# Side-chain changes in a nanobody directed at holo-[acyl-carrier-protein] synthase

The surface covered by this nanobody consisted mainly of strands and adjoining loops, with short helical stretches, and mixed hydrophobic with charged side chains. It belongs to holo-[acyl-carrier-protein] synthase from a Marinimicrobia bacterium.

Target sequence: MMFIGTDIVDVSRIDLLRKKYNLSFLCRVFSNNEINIVQKKDIKVRSIHYSGKFAAKEAAKKALMSAGLVNNIFFKNIEILNKYNGEPYIIINNNFNKDIIKDFKVSISHTNNYAIANTILQLV

Starting nanobody: QVQLVESGGGLVQAGGSLRLSCAASGFTGRVWRMEWYRQAPGKEREGIARIDSDGHGTRYADSVKGRFTISRDNAKNTVYLQMNSLKPEDTAVYYCNVLEEVSSSFAFKYWGQGTQVTVSA

The predicted pose of the binder on its target:
């Protein structure tokens, strides 16, 4: 069985949250590993990249909820990291039965104004 | 069940050494990353060392470079942290974590319970 999640994020909303709440917002939503990845980027594109990871976390959460695997999950427990070649990948910090998930894929795209993410969850 | 068992913590005088171990079992996935983190009282959890099994090498936080060495024994599924020239600011609970790769796009992360390291002046 396959489940899909999709989310679109307005980059200006993420930018406003970063300005208003600074590290409090970032640390509530993102892991240190995720923050370290984005902080290596040019300052001008950081809100775009945070928006991409935020959209990916939301899309992943939607897919997990649609599959009935979670009722709720904290965003920090869904990490969106990058391979050496830049490809995103999903890390779940979880305590549910790991043998139920066969695969979990993510794709992220953005413009200056919006980020979109799609996830596909495949169960065994 | 995946299990992580950390050991080797304790009380040591400044300038001393400790070796931490994290034995991992119950994995069905292939090749993964092993990391050491620490959390001092009142501070955020800090990643201090990382080792990948696929040849991407090791990484260290600046605060521990030259003093700490991460290594692993793939036959025993065990990661080690050799800590030399210990300082009072190294006092923390030390945690290991392990990434079990399920596919090229997905991994599970597991955390150990932590082991206390206390460095006295």
């Amino acid at each position: 069985m396959m489940f899909i999640g999709t989310d679109i994020v307005d980059v200006s909303r993420i930018d406003l949250l970063r300005k208003k709440y600074n590290l409090s917002f970032l640390c509530r939503v993102f892991s240190n590993n995720e923050i370290n990845i984005v902080q290596k980027k040019d300052i001008k594109v950081r809100s775009i990249h945070y928006s991409g990871k935020f959209a990916a976390k939301e899309a992943a959460k939607k897919a997990l909820m649609s599959a009935g695997l979670v009722n709720n999950i904290f965003f920090k427990n869904i990490e969106i990291l990058n391979k050496y070649n830049g490809e995103p990948y999903i890390i779940i910090n979880n305590n549910f039965n790991k043998d139920i998930i066969k695969d979990f894929k993510v794709s992220i795209s953005h413009t200056n104004n919006y980020a979109i993410a799609n996830t596909i969850l495949q169960l065994v | 069940q995946v299990q992580l068992v950390e050991s080797g913590g304790g009380l040591v005088q400044a300038g001393g050494s400790l070796r931490l171990s994290c034995a991992a079992s119950g994995f069905t996935g292939r090749v993964w990353r092993m990391e050491w983190y620490r959390q001092a009282p009142g501070k955020e959890r800090e990643g201090i060392a990382r080792i990948d099994s696929d040849g991407h090498g090791t990484r260290y936080a600046d605060s521990v470079k030259g003093r700490f060495t991460i290594s692993r024994d793939n036959a025993k599924n065990t990661v080690y942290l050799q800590m030399n020239s210990l300082k009072p600011e190294d006092t923390a609970v030390y945690y290991c974590n392990v990434l079990e790769e399920v596919s090229s796009s997905f991994a599970f992360k597991y955390w150990g319970q932590g082991t206390q390291v206390t460095v006295s002046a």

Residues are numbered sequentially along each chain, without an antibody numbering scheme. All complexes were modeled, and the binding outcomes drawn from them are predictions, not measurements.

At the outset, the nanobody's CDR3 loop paired its backbone with target I90 and I92, while binder E100 and K109 formed salt bridges with target K98 and E79, respectively. Each round modified the best design so far, called the current lead, and was compared with it.

## 1. A107D

The replacement A107D in CDR3 was predicted to diminish binding. Like alanine, aspartate hydrogen-bonded through its backbone to target I90 and I92, but nearby binder S105 exchanged its bonds to target D103 and F104 for one to target K105. A carboxylate may be costly to shield from water beside this largely hydrophobic strand. The starting design remained the current lead.

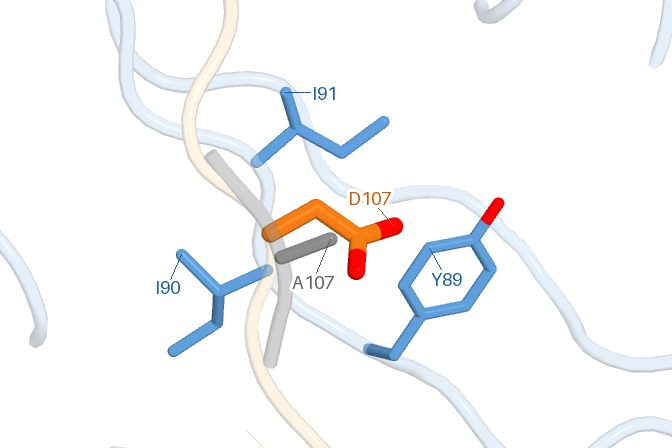
A107D beside target Y89, I90 and I91, with the old side chain in gray, the new one in orange and target residues in blue. Here and below, any dashes link polar atoms that lie close in one sampled model; the description keeps to bonds found in a majority of the models.

## 2. S103T, S104E, S105G and A107P

Together, S103T, S104E, S105G and A107P were strongly disfavored by the calculation and were discarded. The variant could not be placed reliably on the target. The original serines had bonded to target residues including D103, K83 and I90, and A107 had paired with the target strand. Proline lacks the amide hydrogen used in such pairing, making it a plausible but unproven cause.

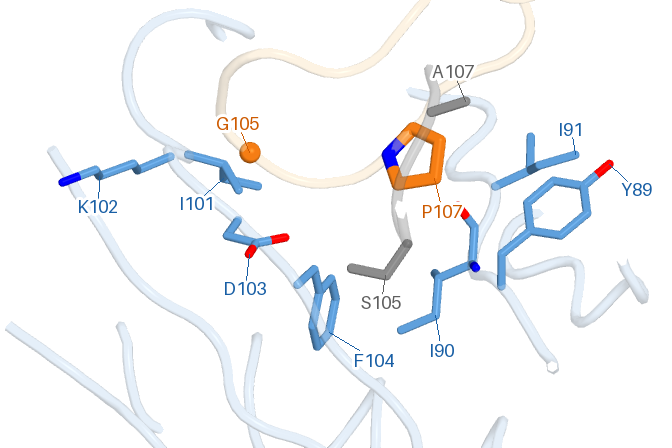
S105G and A107P, laid onto the earlier design's pose, near target Y89–I91 and I101–F104.

## 3. E100A, S104G, S105K and K109L

The combination of E100A, S104G, S105K and K109L was expected to be a much weaker binder and was set aside. No dependable pose emerged. The replacements removed the charges that had paired with target K98 and E79, and put a lysine where binder S105 had lain against target K105. Lost attraction, repulsion or crowding could each have contributed.

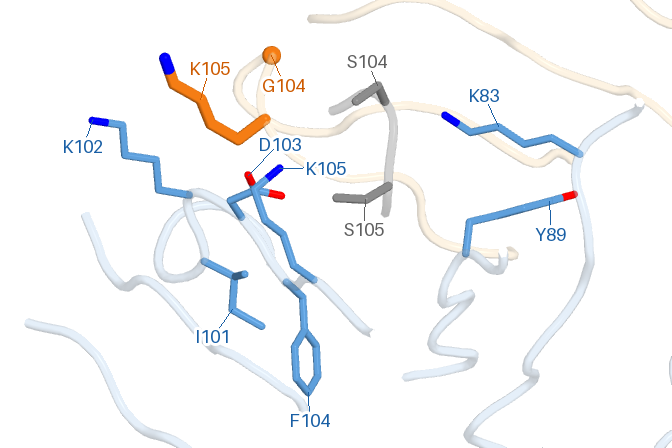
S105K and S104G, superimposed on the earlier design's pose, near target K83, Y89 and I101–K105.

## 4. G29Y, S104E, S105G and F108I

Introducing G29Y, S104E, S105G and F108I was predicted to boost binding, and this variant became the current lead. In CDR1, Y29 rested against target K98, where glycine had made no lasting contact. Binder I108 also touched that lysine, though it gave up the phenylalanine's contacts with target I92 and F96, and binder Y110 gained a hydrogen bond to K98. Lysine's long hydrocarbon stem suits such nonpolar neighbors.

Binder G105 lost the serine's side-chain contacts but kept the backbone bond to target I90. Binder E104 made a backbone bond to target K105 instead of K83, while approaching the like-charged target E87. No single replacement could be credited, but S104E and S105G were evidently tolerable, pointing toward the other replacements in round 2.

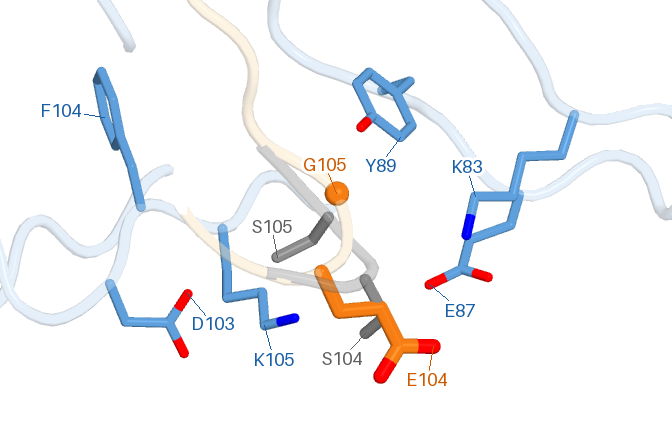
S105G and S104E among target K83, E87, Y89 and D103–K105.

## 5. Y110L

Y110L was expected to reduce affinity and was not retained. The CDR3 tyrosine had hydrogen-bonded to target K98, whereas leucine, shorter and without a hydroxyl, made no steady contact. Binder I108 picked up contacts with target I92 and F96, apparently without making up the loss.

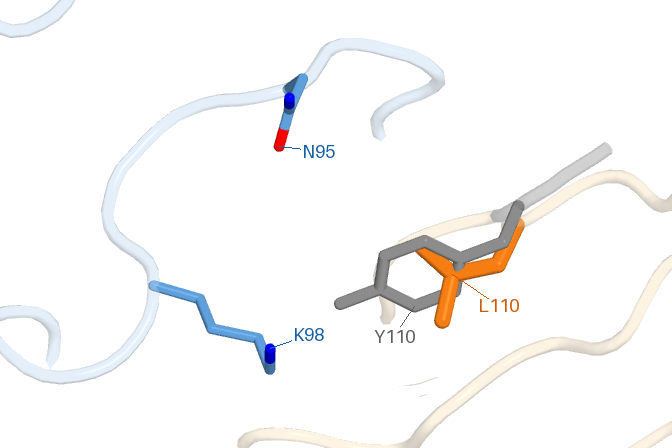
Y110L near target N95 and K98.

## 6. F106S, A107V and K109E

The calculation heavily disfavored the set F106S, A107V and K109E, leaving the current lead unchanged. The binder's position became uncertain. Its F106 had nestled among target I90, I92, I101 and F104, a greasy patch that serine could hardly fill. K109E reversed the charge facing target E79, and A107V added bulk beside target Y89. These effects could not be separated.

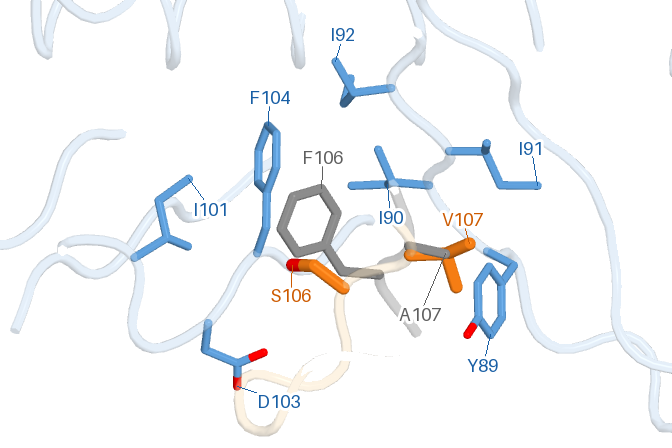
F106S and A107V, overlaid on the earlier design's pose, near target Y89–I92, I101, D103 and F104.

## 7. F106V

On its own, F106V was expected to give a weaker binder and was dropped. Valine still touched target I90, I92 and F104 but no longer reached I101, and binder E101 lost a hydrogen bond to target Y89. Although contacts appeared elsewhere, hydrophobic character alone seemed insufficient: the patch probably needed a larger side chain.

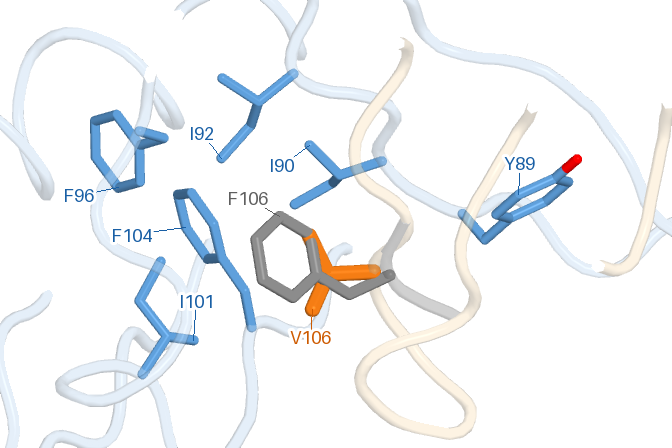
F106V among target Y89, I90, I92, F96, I101 and F104.

## 8. R50Y, S53T and S103T

R50Y and S53T in CDR2, with S103T in CDR3, were expected to enhance affinity, and all entered the current lead. Binder Y50 only grazed target N33, which arginine had not steadily contacted, and position 53 stayed off the target. Binder T103 lay against target D103 without the serine's hydrogen bond.

Elsewhere, binder W32 met target K83 and binder E35 bonded to target N33, although binder R30 drew near the like-charged K83. The benefit may therefore have been indirect. The tolerance of threonine at 103 also strengthened the suspicion against proline in round 2.

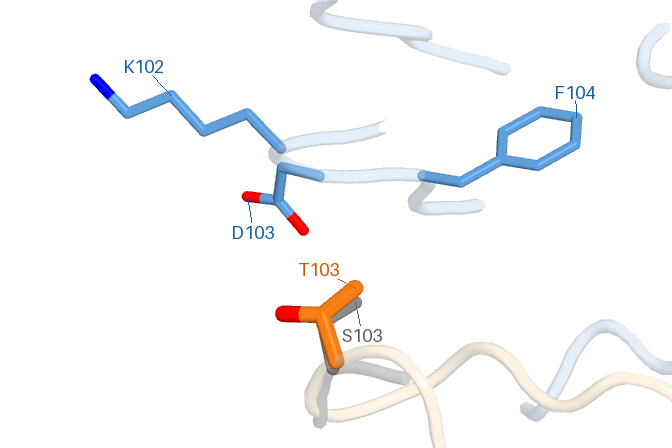
S103T beside target K102, D103 and F104.

## 9. I48L

The framework replacement I48L was predicted to leave binding essentially unchanged. Neither isoleucine nor leucine held a contact with the target, consistent with a neutral exchange of similar side chains. The current lead kept I48.

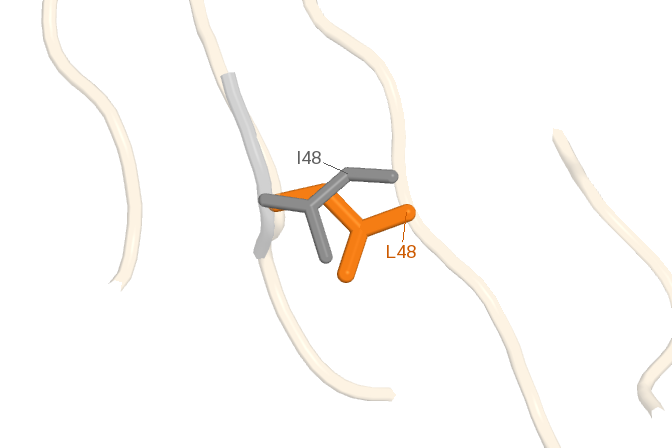
I48L, with no target residue close enough to be drawn.

## 10. Y50Q, E100D, T103W and F106D

Combining Y50Q, E100D, T103W and F106D was predicted to diminish binding sharply, and none was kept. Modeling found no trustworthy placement. F106D put a charge where the ring had contacted the hydrophobic patch, now including target F96, and was a likely contributor. Shortening the partner of target K98, adding tryptophan beside target D103 or altering the residue near target N33 may also have mattered.

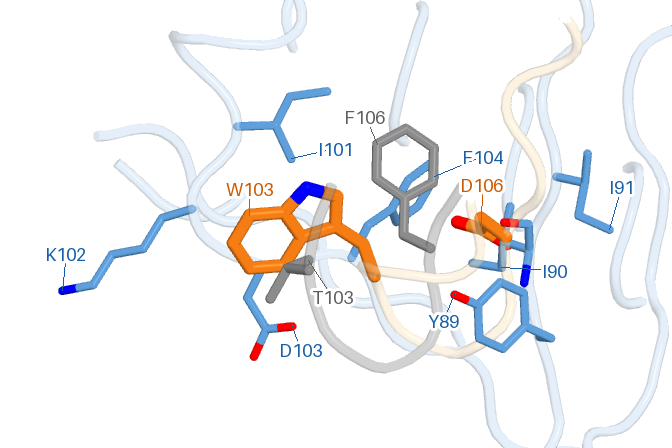
F106D and T103W, laid onto the earlier design's pose, near target Y89–I91 and I101–F104.

## 11. D52E

D52E in CDR2 was favored by the calculation and joined the current lead. Neither acid made a steady target contact. Binder R33 gained a hydrogen bond to target N33, and binder G105 a backbone bond to target Y89, while binder A107 lost contact with that tyrosine. A small repositioning was possible, but the contacts did not explain how the longer side chain helped.

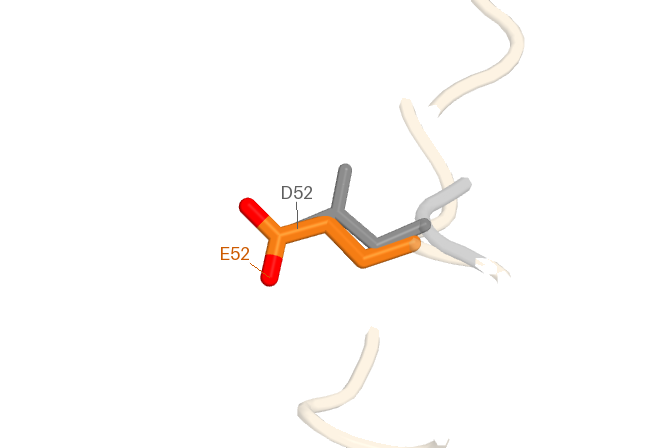
D52E, with no target residue near enough to be shown.

## 12. E100D

E100D was expected to reduce affinity, so glutamate stayed. Aspartate preserved the salt bridge with target K98 but no longer lay along that residue. Binder Y29 also lost K98, and the bonds from binder R33 and G47 to target N33 and N32 disappeared, although binder E104 gained a salt bridge with target K83. Glutamate's extra methylene appeared to supply a fit that charge alone could not.

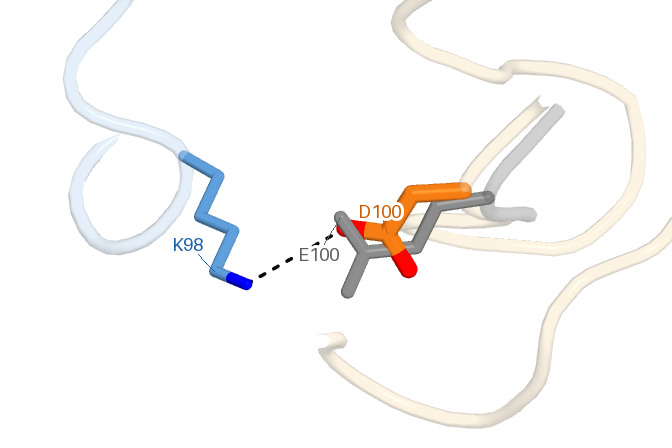
E100D beside target K98.

## 13. E101L, T103L, E104T and G105L

With E101L, T103L, E104T and G105L, the nanobody was expected to be a far weaker binder, and the current lead stood. Binder L101 lost the glutamate's salt bridge with target K83 and hydrogen bond to target Y89. Binder L105 pressed against target K83, E87 and Y89, while binder W32 lost target K83 and I91.

Binder L103 touched target K102 and D103, and T104 removed the like-charge pairing with target E87. Any benefit from these was presumably outweighed by lost polar bonds or crowding at 105.

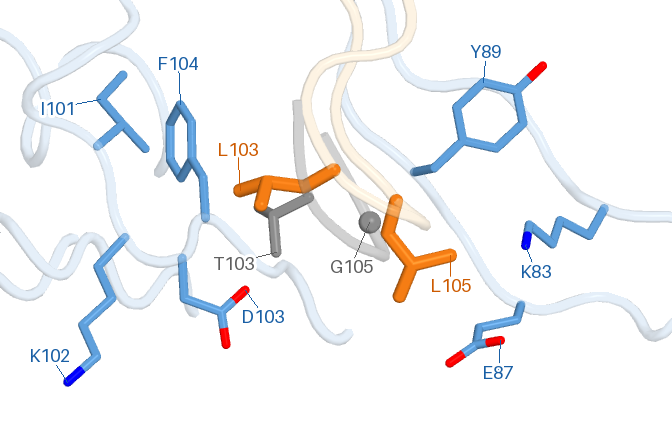
G105L and T103L near target K83, E87, Y89 and I101–F104.

## 14. G105Q, K109Q and Y110W

G105Q, K109Q and Y110W were together predicted to diminish binding greatly and were not adopted. Binder Q105 bonded to the backbone of target P88 and V106, but glycine's bond to target Y89 was gone. Binder Q109 kept its backbone pairing with target I92 yet lost the salt bridge to E79 and the contact with I91. Binder W110 lost the hydrogen bond to target K98. New bonds, including one between binder E44 and target K76, apparently could not compensate.

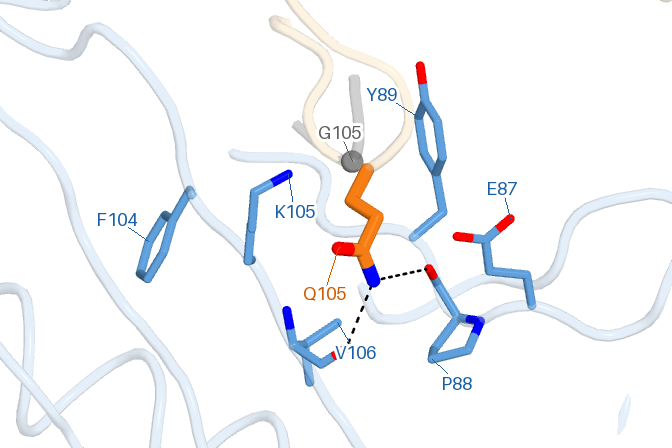
G105Q among target E87–Y89 and F104–V106.

## 15. E101R, V102I, F106L and I108M

The variant carrying E101R, V102I, F106L and I108M was markedly disfavored by the calculation and went no further. Binder R101 turned the salt bridge with target K83 into a meeting of positive charges and lost target Y89. Binder L106 no longer reached target F96, M108 moved from target K98 to I92 and F96, and I102 touched K98 as valine had. Charge reversal was a plausible main cause, though it was not tested alone.

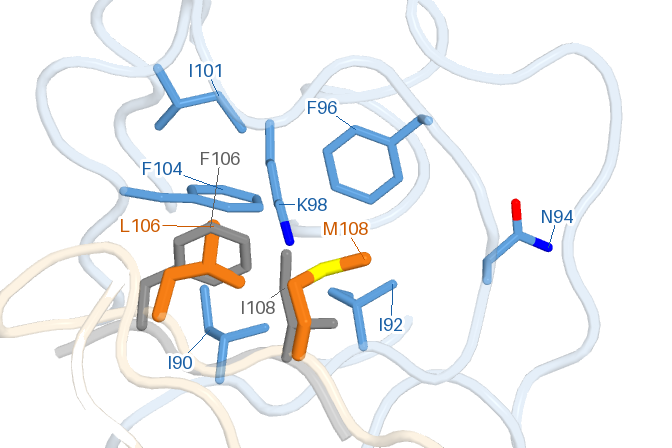
F106L and I108M near target I90, I92, N94, F96, K98, I101 and F104.

## 16. F106L

Taken alone, F106L was expected to reduce affinity, and phenylalanine was retained. Leucine contacted target I90, I101 and F104 but lost I92 and F96. Binder I108 took up those residues at the expense of target K98. As with valine, a smaller aliphatic group seemed unable to cover the patch as the ring did. The milder penalty suggested that other replacements had contributed in round 15.

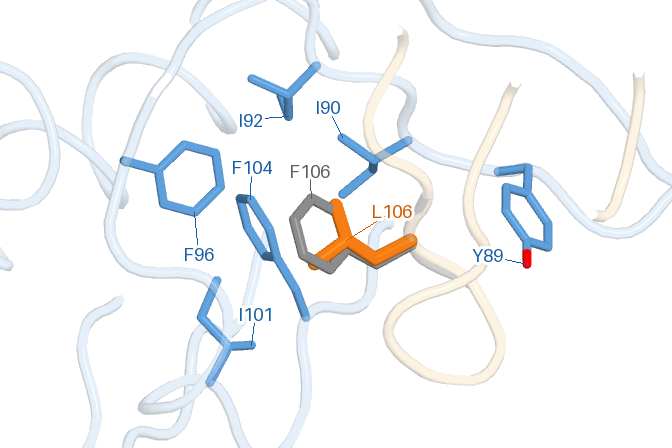
F106L among target Y89, I90, I92, F96, I101 and F104.

## 17. G105I

G105I was predicted to diminish binding severely and was not carried forward. Isoleucine kept the backbone pairing with target I90 and added contacts with target E87, Y89 and K105. However, the backbone bond to Y89 vanished, binder W32 lost target K83, and binder G47 lost target N32. Bulk here probably displaced the binder, in keeping with the poor predictions for variants containing lysine, leucine or glutamine at this position.

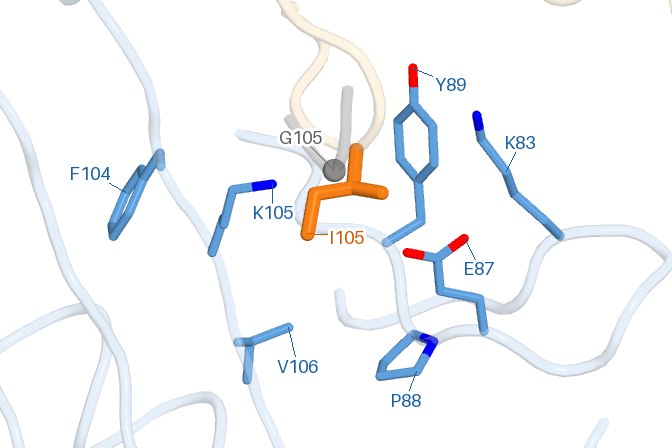
G105I among target K83, E87–Y89 and F104–V106.

## What the predictions favored at this surface

The best design overall came from round 11 and carried G29Y, R50Y, D52E, S53T, S103T, S104E, S105G and F108I. Its interface was modeled with confidence, and it was expected to be a much stronger binder than the starting nanobody.

Final nanobody: QVQLVESGGGLVQAGGSLRLSCAASGFTYRVWRMEWYRQAPGKEREGIAYIETDGHGTRYADSVKGRFTISRDNAKNTVYLQMNSLKPEDTAVYYCNVLEEVTEGFAIKYWGQGTQVTVSA

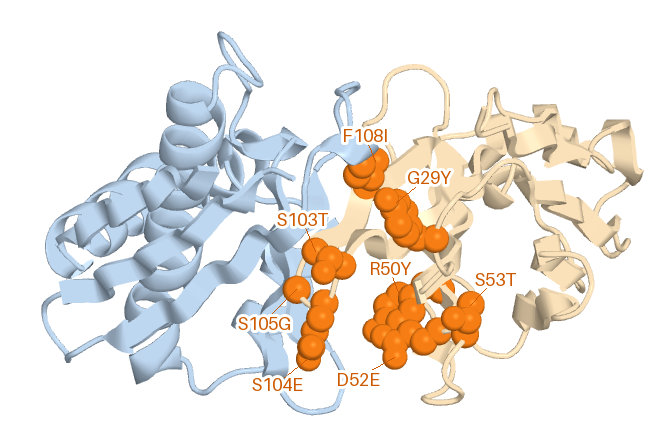
The final complex, with the target in pale blue, the binder in pale orange and side chains differing from the start as orange spheres.

The predictions favored a CDR3 whose backbone at 105, 107 and 109 paired with target I90 and I92. Binder position 105 suited a very small residue, 107 suited alanine, and 106 called for phenylalanine against target I90, I92, F96, I101 and F104.

Around target K98, the calculation preferred binder E100 and Y110, accompanied by Y29, V102 and I108. Binder E101 and K109 complemented target K83 and E79, although both were only ever replaced alongside other residues. Binder W32 covered target K83, Y89 and I91, while R33, E35 and Y37 bonded to target N33. Glutamate at binder 52 was favored for reasons that remained unclear.

The predictions argued against bulk at binder 105, smaller side chains at 106, aspartate at 100 or 107, and leucine at 110. More tentatively, they also disfavored proline at 107 and removing or reversing the charges at 101 and 109.